Designing a minibinder for the DUF4209 domain-containing protein

The target is the DUF4209 domain-containing protein from Pseudolysobacter antarcticus.

Target sequence: MIRDHQMMVALVIEGQMLPAIDILRAEHTFTLQDFVDLAGACPLIPPGREGLVGKGLLAGLNGDFDVALHLLSPQVEHFVRFHLKQSGVLTTRVDAAGIENEIGLSSLMDLPSVDDVLSANLAFEIRAMFCNPHGPNLRNDVAHGLLDDNQANSLPSAYAWWMVFRLVFVSWWNSRRPATPGGSADAAP

Starting binder sequence: MTKEELEELLERAKEDFEESAEELKELIKKAKDDDDDDTKEKAKKAARDLKLSLLFIAMLPVFVSDLDDEQREIVKELYKEMKEEAKEILK

A model of the two together, with the target as the first chain:
Amino acid sequence: MIRDHQMMVALVIEGQMLPAIDILRAEHTFTLQDFVDLAGACPLIPPGREGLVGKGLLAGLNGDFDVALHLLSPQVEHFVRFHLKQSGVLTTRVDAAGIENEIGLSSLMDLPSVDDVLSANLAFEIRAMFCNPHGPNLRNDVAHGLLDDNQANSLPSAYAWWMVFRLVFVSWWNSRRPATPGGSADAAP
Amino acid sequence: MTKEELEELLERAKEDFEESAEELKELIKKAKDDDDDDTKEKAKKAARDLKLSLLFIAMLPVFVSDLDDEQREIVKELYKEMKEEAKEILK
């Protein structure tokens, strides 16, 4: 299961995404404002995060997947937390000192209603890229500074960017029409 | 992606673009007659929507897998058409 996903990651990124980006950069100039506007028009992006998401999206388009990963990884965690909270899910725990703390992404993804709130497909992608101790574990790697320059700009980083990029575009695209069954977190084909 | 699926997606994208274009044309016309902050703000939103439609078409090859050479050319031709129309509206 995880190995099959890692092979798919390599095929998508090296066979499709990177060649397409090379062509787009040769033919177009994109601005930060383009992606800030996109994030602001996307109903799934929580309020106040348009700049951070927009910067991450532009960075990856420019091939700076190290920058994109470090901007977007915390926003993926916030995205999950925000939508769980909006659905009435408790996202905190009380520690031994009696202090209530927000739980991290791995614990958020273990909560019982996560697949219903995010869709099964998006929840799987987030777990596979950010929370898998036997494969990419990008959330912990970013948080603990475990990525050197090459690792931060590698296939897992590029796929994490592509995942967010696709989520934002599909969400914006779907918002231009009447709501579809299956929720707003679903990816288009 | 099947040829039929791409054609449906592009037709929807073209319709979305034309709706934004028509709205922007009307708001620009109204703004020449009225120096009204509400009309100016609506015009900015319509222009933004038009640009996002262009961005969507430009970015299709990044997030739609399996486009063959013919399909890529169809997307490129549609983008060129939409870009020229946008330039005319915003001149």
């Amino acid at each position: 299961m995880i190995r099959d996903h890692q092979m798919m990651v390599a095929l998508v990124i090296e066979g499709q995404m990177l060649p397409a980006i090379d062509i787009l950069r040769a033919e177009h100039t994109f601005t930060l404002q383009d992606f800030v506007d996109l994030a602001g028009a996307c109903p799934l992006i929580p309020p106040g995060r348009e700049g951070l998401v927009g910067k991450g999206l532009l960075a990856g388009l420019n091939g700076d997947f190290d920058v994109a990963l470090h901007l977007l990884s915390p926003q993926v965690e916030h995205f999950v937390r925000f939508h769980l909270k909006q659905s009435g899910v408790l996202t905190t725990r009380v520690d031994a000192a009696g202090i209530e703390n927000e739980i991290g992404l791995s614990s958020l993804m273990d909560l019982p209603s996560v697949d219903d709130v995010l869709s099964a497909n998006l929840a799987f992608e987030i777990r596979a890229m950010f929370c898998n101790p036997h494969g990419p574990n990008l959330r912990n790697d970013v948080a603990h500074g475990l990525l050197d320059d090459n690792q931060a700009n590698s296939l897992p980083s590029a796929y994490a960017w592509w995942m967010v990029f696709r989520l934002v575009f599909v969400s914006w695209w779907n918002s231009r029409r009447p709501a579809t069954p299956g929720g707003s977190a679903d990816a288009a084909p | 992606m099947t040829k039929e699926e791409l054609e449906e997606l592009l037709e929807r994208a073209k319709e979305d673009f034309e709706e934004s274009a028509e709205e922007l044309k009307e708001l620009i016309k109204k703004a020449k007659d009225d120096d009204d902050d509400d009309t100016k703000e609506k015009a900015k939103k319509a222009a933004r929507d038009l640009k996002l439609s262009l961005l969507f078409i430009a970015m299709l090859p990044v997030f739609v897998s399996d486009l063959d050479d013919e399909q890529r050319e169809i997307v490129k031709e549609l983008y060129k058409e939409m870009k020229e129309e946008a330039k005319e509206i915003l001149k």

All structures and effects on binding described here come from computer prediction, not from laboratory measurement.

1. What follows from M1E, which replaces a binder loop residue that only grazes the target's Pro189? The substitution is predicted to be harmless, and the starting design stays. Glu1 finds no lasting partner, and the binder's Arg12 loses its hydrogen bond to the backbone of the target's Trp173. Met1 probably contributes too little to be missed.

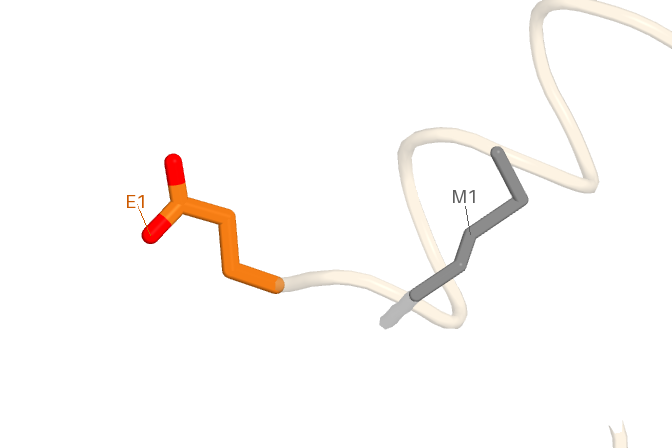
M1E is shown with the old binder laid onto the new pose, the old side chain gray and the new one orange; target residues would be blue, but none is close enough to be drawn. Dashes in these pictures mark polar contacts in a single prediction; only those that persist from model to model count as bonds in the text.

2. In the binder, helix 1's Arg12 packs against the target's Trp173 and Arg177 and hydrogen-bonds to the Trp173 backbone, while helix 2's Ala58 brushes the target's Leu24, His28 and Phe30. How do R12K and A58Q fare together? The variant outperforms the start in silico, and both substitutions are carried forward. Lys12 only skims Arg177, while Gln58 packs on Leu24 and hydrogen-bonds to the target's Glu27 and His28. The new polar contacts may help, as may reduced repulsion from Arg177, but the two effects cannot be separated.

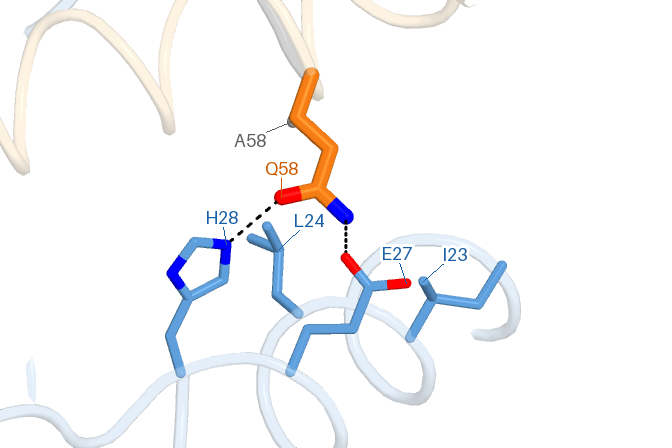
A58Q is shown near the target's Leu24, Glu27 and His28, with the old binder laid onto the new pose.

3. On binder helix 2, Lys51 forms a salt bridge with the target's Asp34 and a hydrogen bond to its Thr29 backbone, and Met59 lies against its Ala20, Leu24 and Trp162. What do K51Q and M59W do? The pair is disfavored by the calculation and is dropped. Gln51 trades its polar contacts for packing on the target's Phe30. Trp59 adds the target's Ile21 and Phe165 and a hydrogen bond to the Ala20 backbone. The lost charge pair or the bulky ring could outweigh this wider contact.

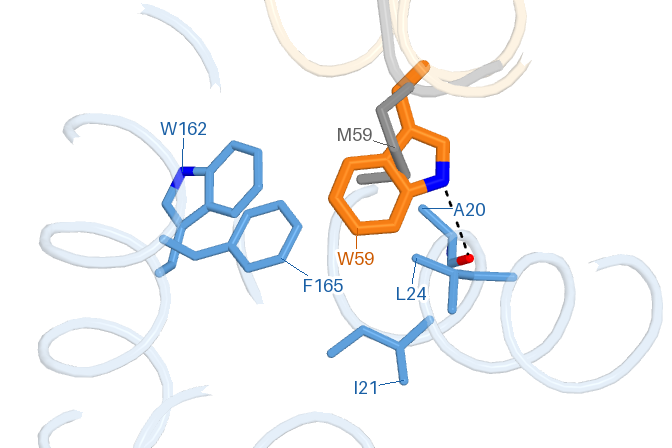
M59W is shown with the target's Ala20, Ile21, Leu24, Trp162 and Phe165.

4. What about R48M with F63W, also on helix 2? The binder's Arg48 packs on the target's Gln33 and Asp34 and pairs with its Asp37, while the binder's Phe63 nestles among the target's Trp162, Phe165, Arg166, Phe169 and Val170. This variant is far inferior by the score. Met48 keeps only Asp34, and Trp63 loses Phe165 and Val170. Removing a positive charge from an acidic patch and enlarging a well-fitted ring are both plausible causes.

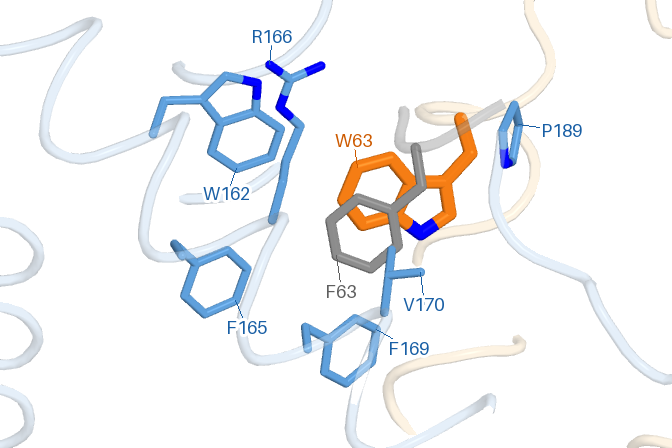
F63W is shown with the target's Trp162, Phe165, Arg166, Phe169 and Val170.

5. Phe56, in the middle of binder helix 2, rests on the target's Phe169, Val170 and Trp173. How does F56M compare with the best design so far? It is predicted to be very harmful. Met56 keeps Phe169 and Trp173 but not Val170, and the binder's Lys83 loses its salt bridge to the target's Glu27. With these neighbors, a flexible chain may support the aromatic patch less well than a ring.

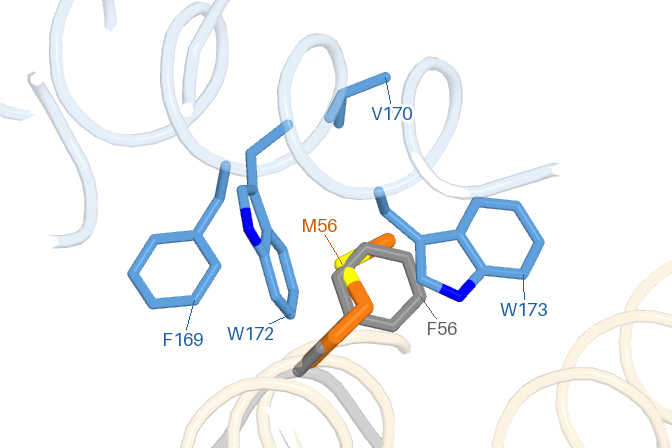
F56M is shown with the target's Phe169, Val170, Trp172 and Trp173.

6. The binder's Leu24, on helix 1, has no steady contact with the target, whereas its Gln58 packs on the target's Leu24 and hydrogen-bonds to Glu27 and His28. What comes of L24A with Q58L? The score hardly moves, and neither is kept. Ala24 also stays clear of the target, and Leu58 packs on the target's Ile23 and Leu24. Hydrophobic contact may make up for the missing hydrogen bonds.

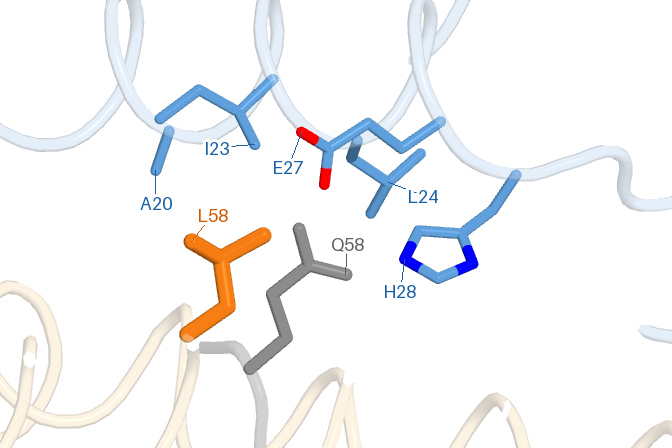
Q58L is shown with the target's Ile23, Leu24, Glu27 and His28.

7. What happens when F56I replaces the binder ring lying on the target's Phe169, Val170 and Trp173, and K83H replaces the helix 3 lysine paired with the target's Glu27? The variant underperforms badly in silico. Ile56 misses Val170, and His83 makes no steady contact. The same packing and salt bridge disappear in variant 5, so either loss might matter.

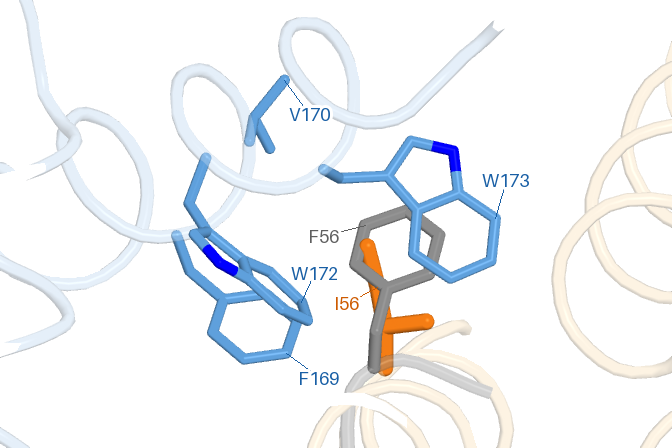
F56I is shown with the target's Phe169, Val170, Trp172 and Trp173.

8. The binder's Lys51 reaches the target's Asp34 and Thr29 backbone, and its Lys83 reaches the target's Glu27. What is the effect of K51Q with K83T? The calculation strongly disfavors the pair. Neither Gln51 nor Thr83 holds on to the target, and the binder's Phe56 slips off the target's Val170. Positive charges facing these acidic residues probably help position the binder, though each lysine's share is unknown.

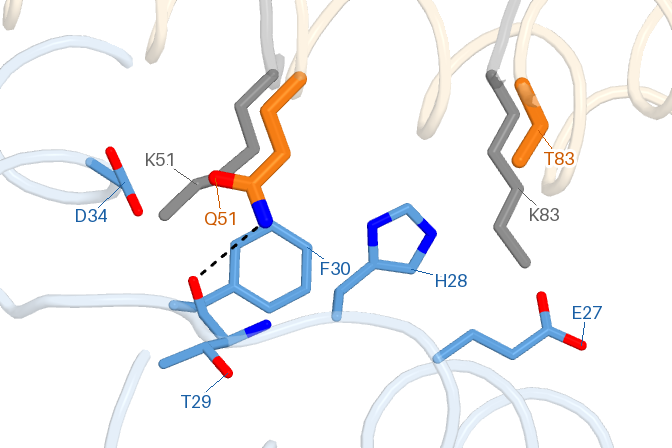
K51Q and K83T are shown with the target's Glu27, His28, Thr29, Phe30 and Asp34.

9. How does Q58I fare alone, replacing the binder glutamine that touches the target's Leu24 and hydrogen-bonds to Glu27 and His28? It is predicted to be harmful. Ile58 packs on the target's Ile23 and Leu24, just as Leu58 does in variant 6, so the missing hydrogen bonds are not a full explanation. Isoleucine's branch near the backbone may fit this spot poorly, although variant 6 also carries L24A.

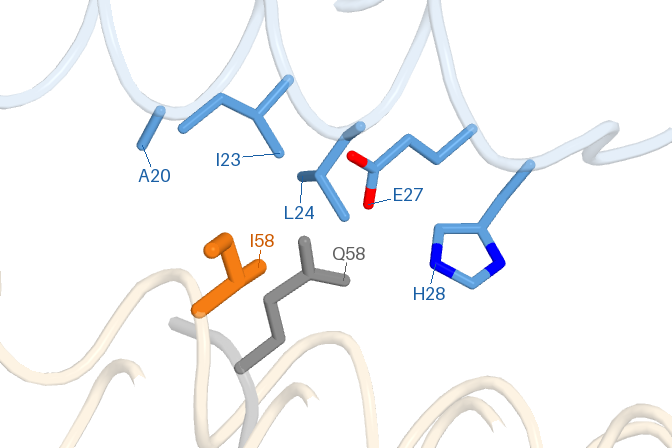
Q58I is shown with the target's Ile23, Leu24, Glu27 and His28.

10. Asp49, on binder helix 2, only brushes the target's Trp172 and Arg176, and the binder's Phe56 sits on the target's Phe169, Val170 and Trp173. What results from D49M with F56M? The variant is superior by the score and becomes the best design so far. Met49 packs on Trp172, Met56 touches Phe169 and Trp173, and the binder's Leu9 and Lys12 gain contact with Trp173. Since F56M alone does very poorly, D49M makes the difference, probably because a nonpolar chain suits the tryptophan better than a carboxylate. Whether D49M would help with Phe56 in place is untested.

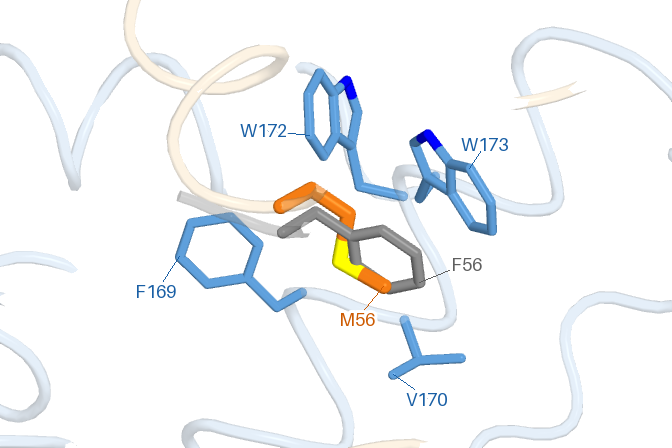
F56M is shown with the target's Phe169, Val170, Trp172 and Trp173.

11. Glu15, on binder helix 1, makes only glancing contact with the target's Arg177. Does E15V matter? It is predicted to be harmless but brings no gain, so Glu15 stays. Val15 has no steady target contact, and there is apparently little to lose at this edge.

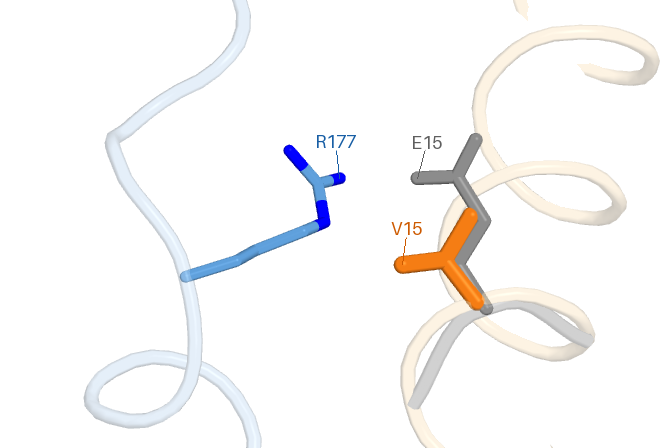
E15V is shown with the target's Arg177.

12. The binder's Lys51 pairs with the target's Asp34, and its neighbor Leu52 packs on the target's Leu38, Phe169 and Trp172. How do K51R and L52P turn out? They underperform by a wide margin in silico. Arg51 keeps the salt bridge and adds the target's His28, Thr29 and Phe30, while Pro52 loses Phe169. Proline, which cannot donate a helical backbone hydrogen bond, is the likelier cause, but it is not tested alone.

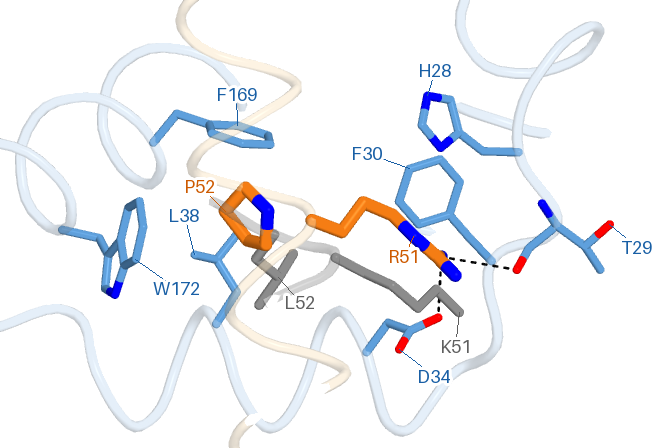
K51R and L52P are shown with the target's Thr29, Phe30, Asp34, Leu38, Phe169 and Trp172.

13. On binder helix 2, Leu55 lies against the target's Leu24, His28, Phe30 and Phe169. What does L55V do? The substitution is predicted to be helpful and is carried forward. Val55 touches the same residues, so its own contacts do not explain the gain. A shorter side chain may let the helix settle differently, as the binder's Ser53 now hydrogen-bonds to the target's Arg176 and its Leu54 meets the target's His28.

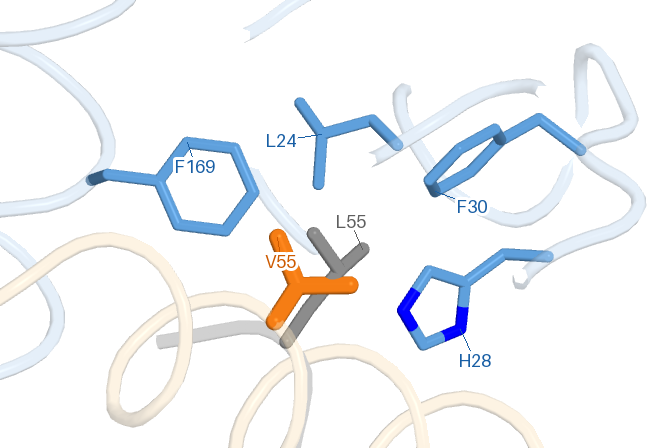
L55V is shown with the target's Leu24, His28, Phe30 and Phe169.

14. Binder helix 1's Leu9 packs on the target's Trp173, and helix 2's Val62 on the target's Gln16 and Trp162. Where do L9F and V62F leave the design? It ranks about level, and neither is adopted. Phe9 still meets Trp173, and Phe62 spreads onto the target's Pro19, Ala20 and Ile23. The binder's Lys12 loses its hold on Trp173, which may offset the added packing.

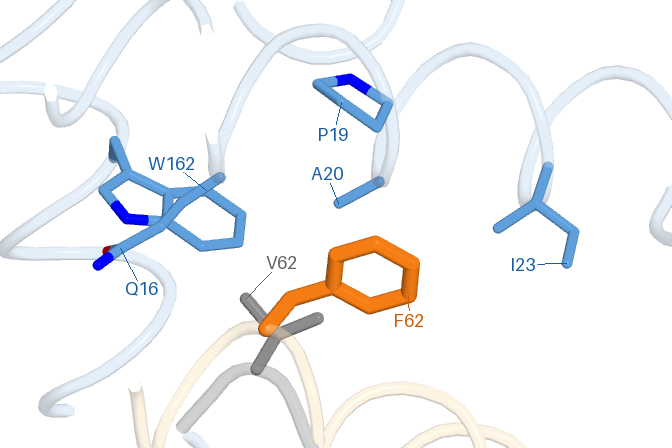
V62F is shown with the target's Gln16, Pro19, Ala20, Ile23 and Trp162.

15. The binder's Met56 now touches the target's Phe169, Val170 and Trp173, and its Tyr79, on helix 3, hydrogen-bonds to the target's Glu27 and His28. What follows from M56V with Y79F? The pair is inferior by the score and is set aside. Val56 exchanges Val170 for the target's Trp172, and Phe79, lacking a hydroxyl, merely packs on His28. Either the shorter reach or the lost hydrogen bonds could be responsible.

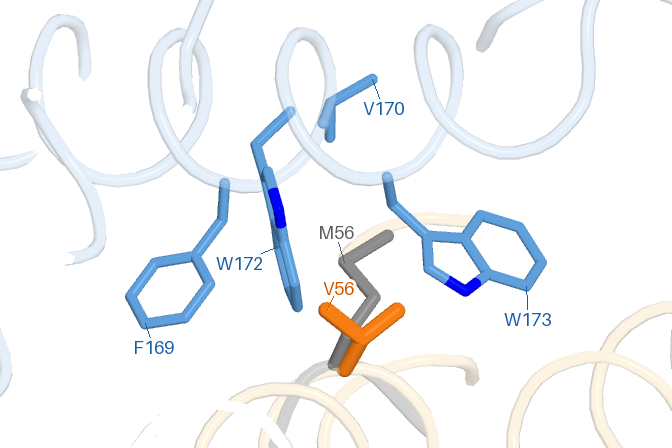
M56V is shown with the target's Phe169, Val170, Trp172 and Trp173.

16. Glu19, on binder helix 1, forms a salt bridge with the target's Arg177. What is the effect of E19D? The calculation shows no real preference, so Glu19 remains. The shorter Asp19 has no lasting target contact, which suggests that this salt bridge contributes little.

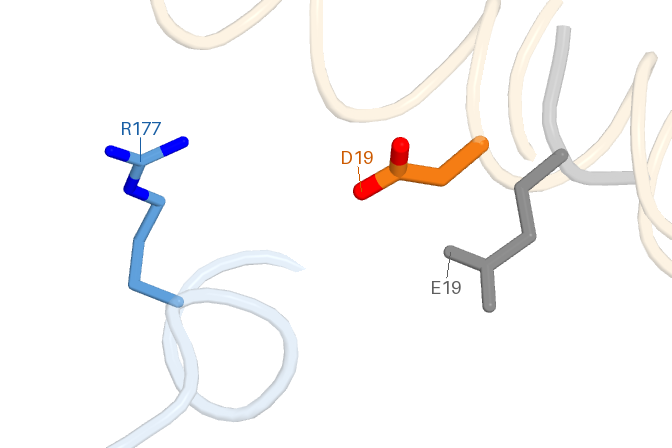
E19D is shown with the target's Arg177.

The best design overall is variant 13, which carries R12K, D49M, L55V, F56M and A58Q. It ranks far above the start, and its interface is predicted with confidence.

Final binder sequence: MTKEELEELLEKAKEDFEESAEELKELIKKAKDDDDDDTKEKAKKAARMLKLSLVMIQMLPVFVSDLDDEQREIVKELYKEMKEEAKEILK

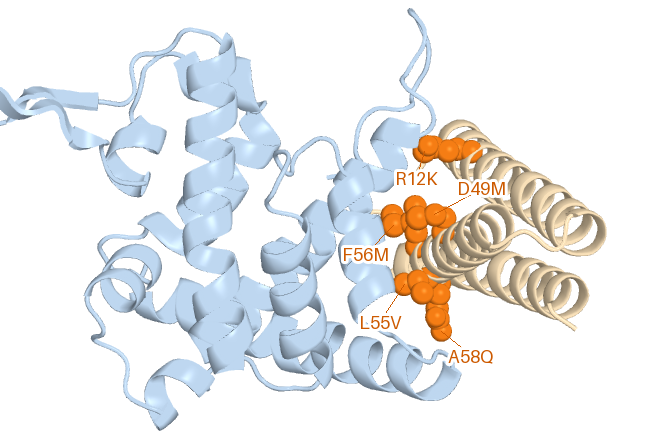
The whole final complex is shown with the target pale blue, the binder pale orange and the side chains that differ from the start as orange spheres.

The predictions favor a binder whose helix 2 lays nonpolar side chains along the target's hydrophobic face: Met49 on Trp172, Leu52 on Leu38 and Phe169, a compact Val55 among Leu24, His28 and Phe30, Met59 on Ala20 and Leu24, and Phe63 between Trp162 and Phe169. Binder position 56, over the target's Phe169 and Trp173, does well as phenylalanine, or as methionine when Met49 accompanies it.

Around this core, the predictions favor positive binder residues at 48, 51 and 83, facing the target's Asp37, Asp34 and Glu27, and hydrogen-bonding Gln58 and Tyr79 beside the target's Glu27 and His28. Most of that evidence comes from paired substitutions. Binder positions 1, 15 and 19 appear more tolerant.

The calculations disfavor isoleucine at binder position 58 and, in the combinations tried, removal of those positive charges, proline at 52, isoleucine or valine at 56, and tryptophan at 59 or 63. Larger side chains and added contacts do not by themselves improve predicted binding.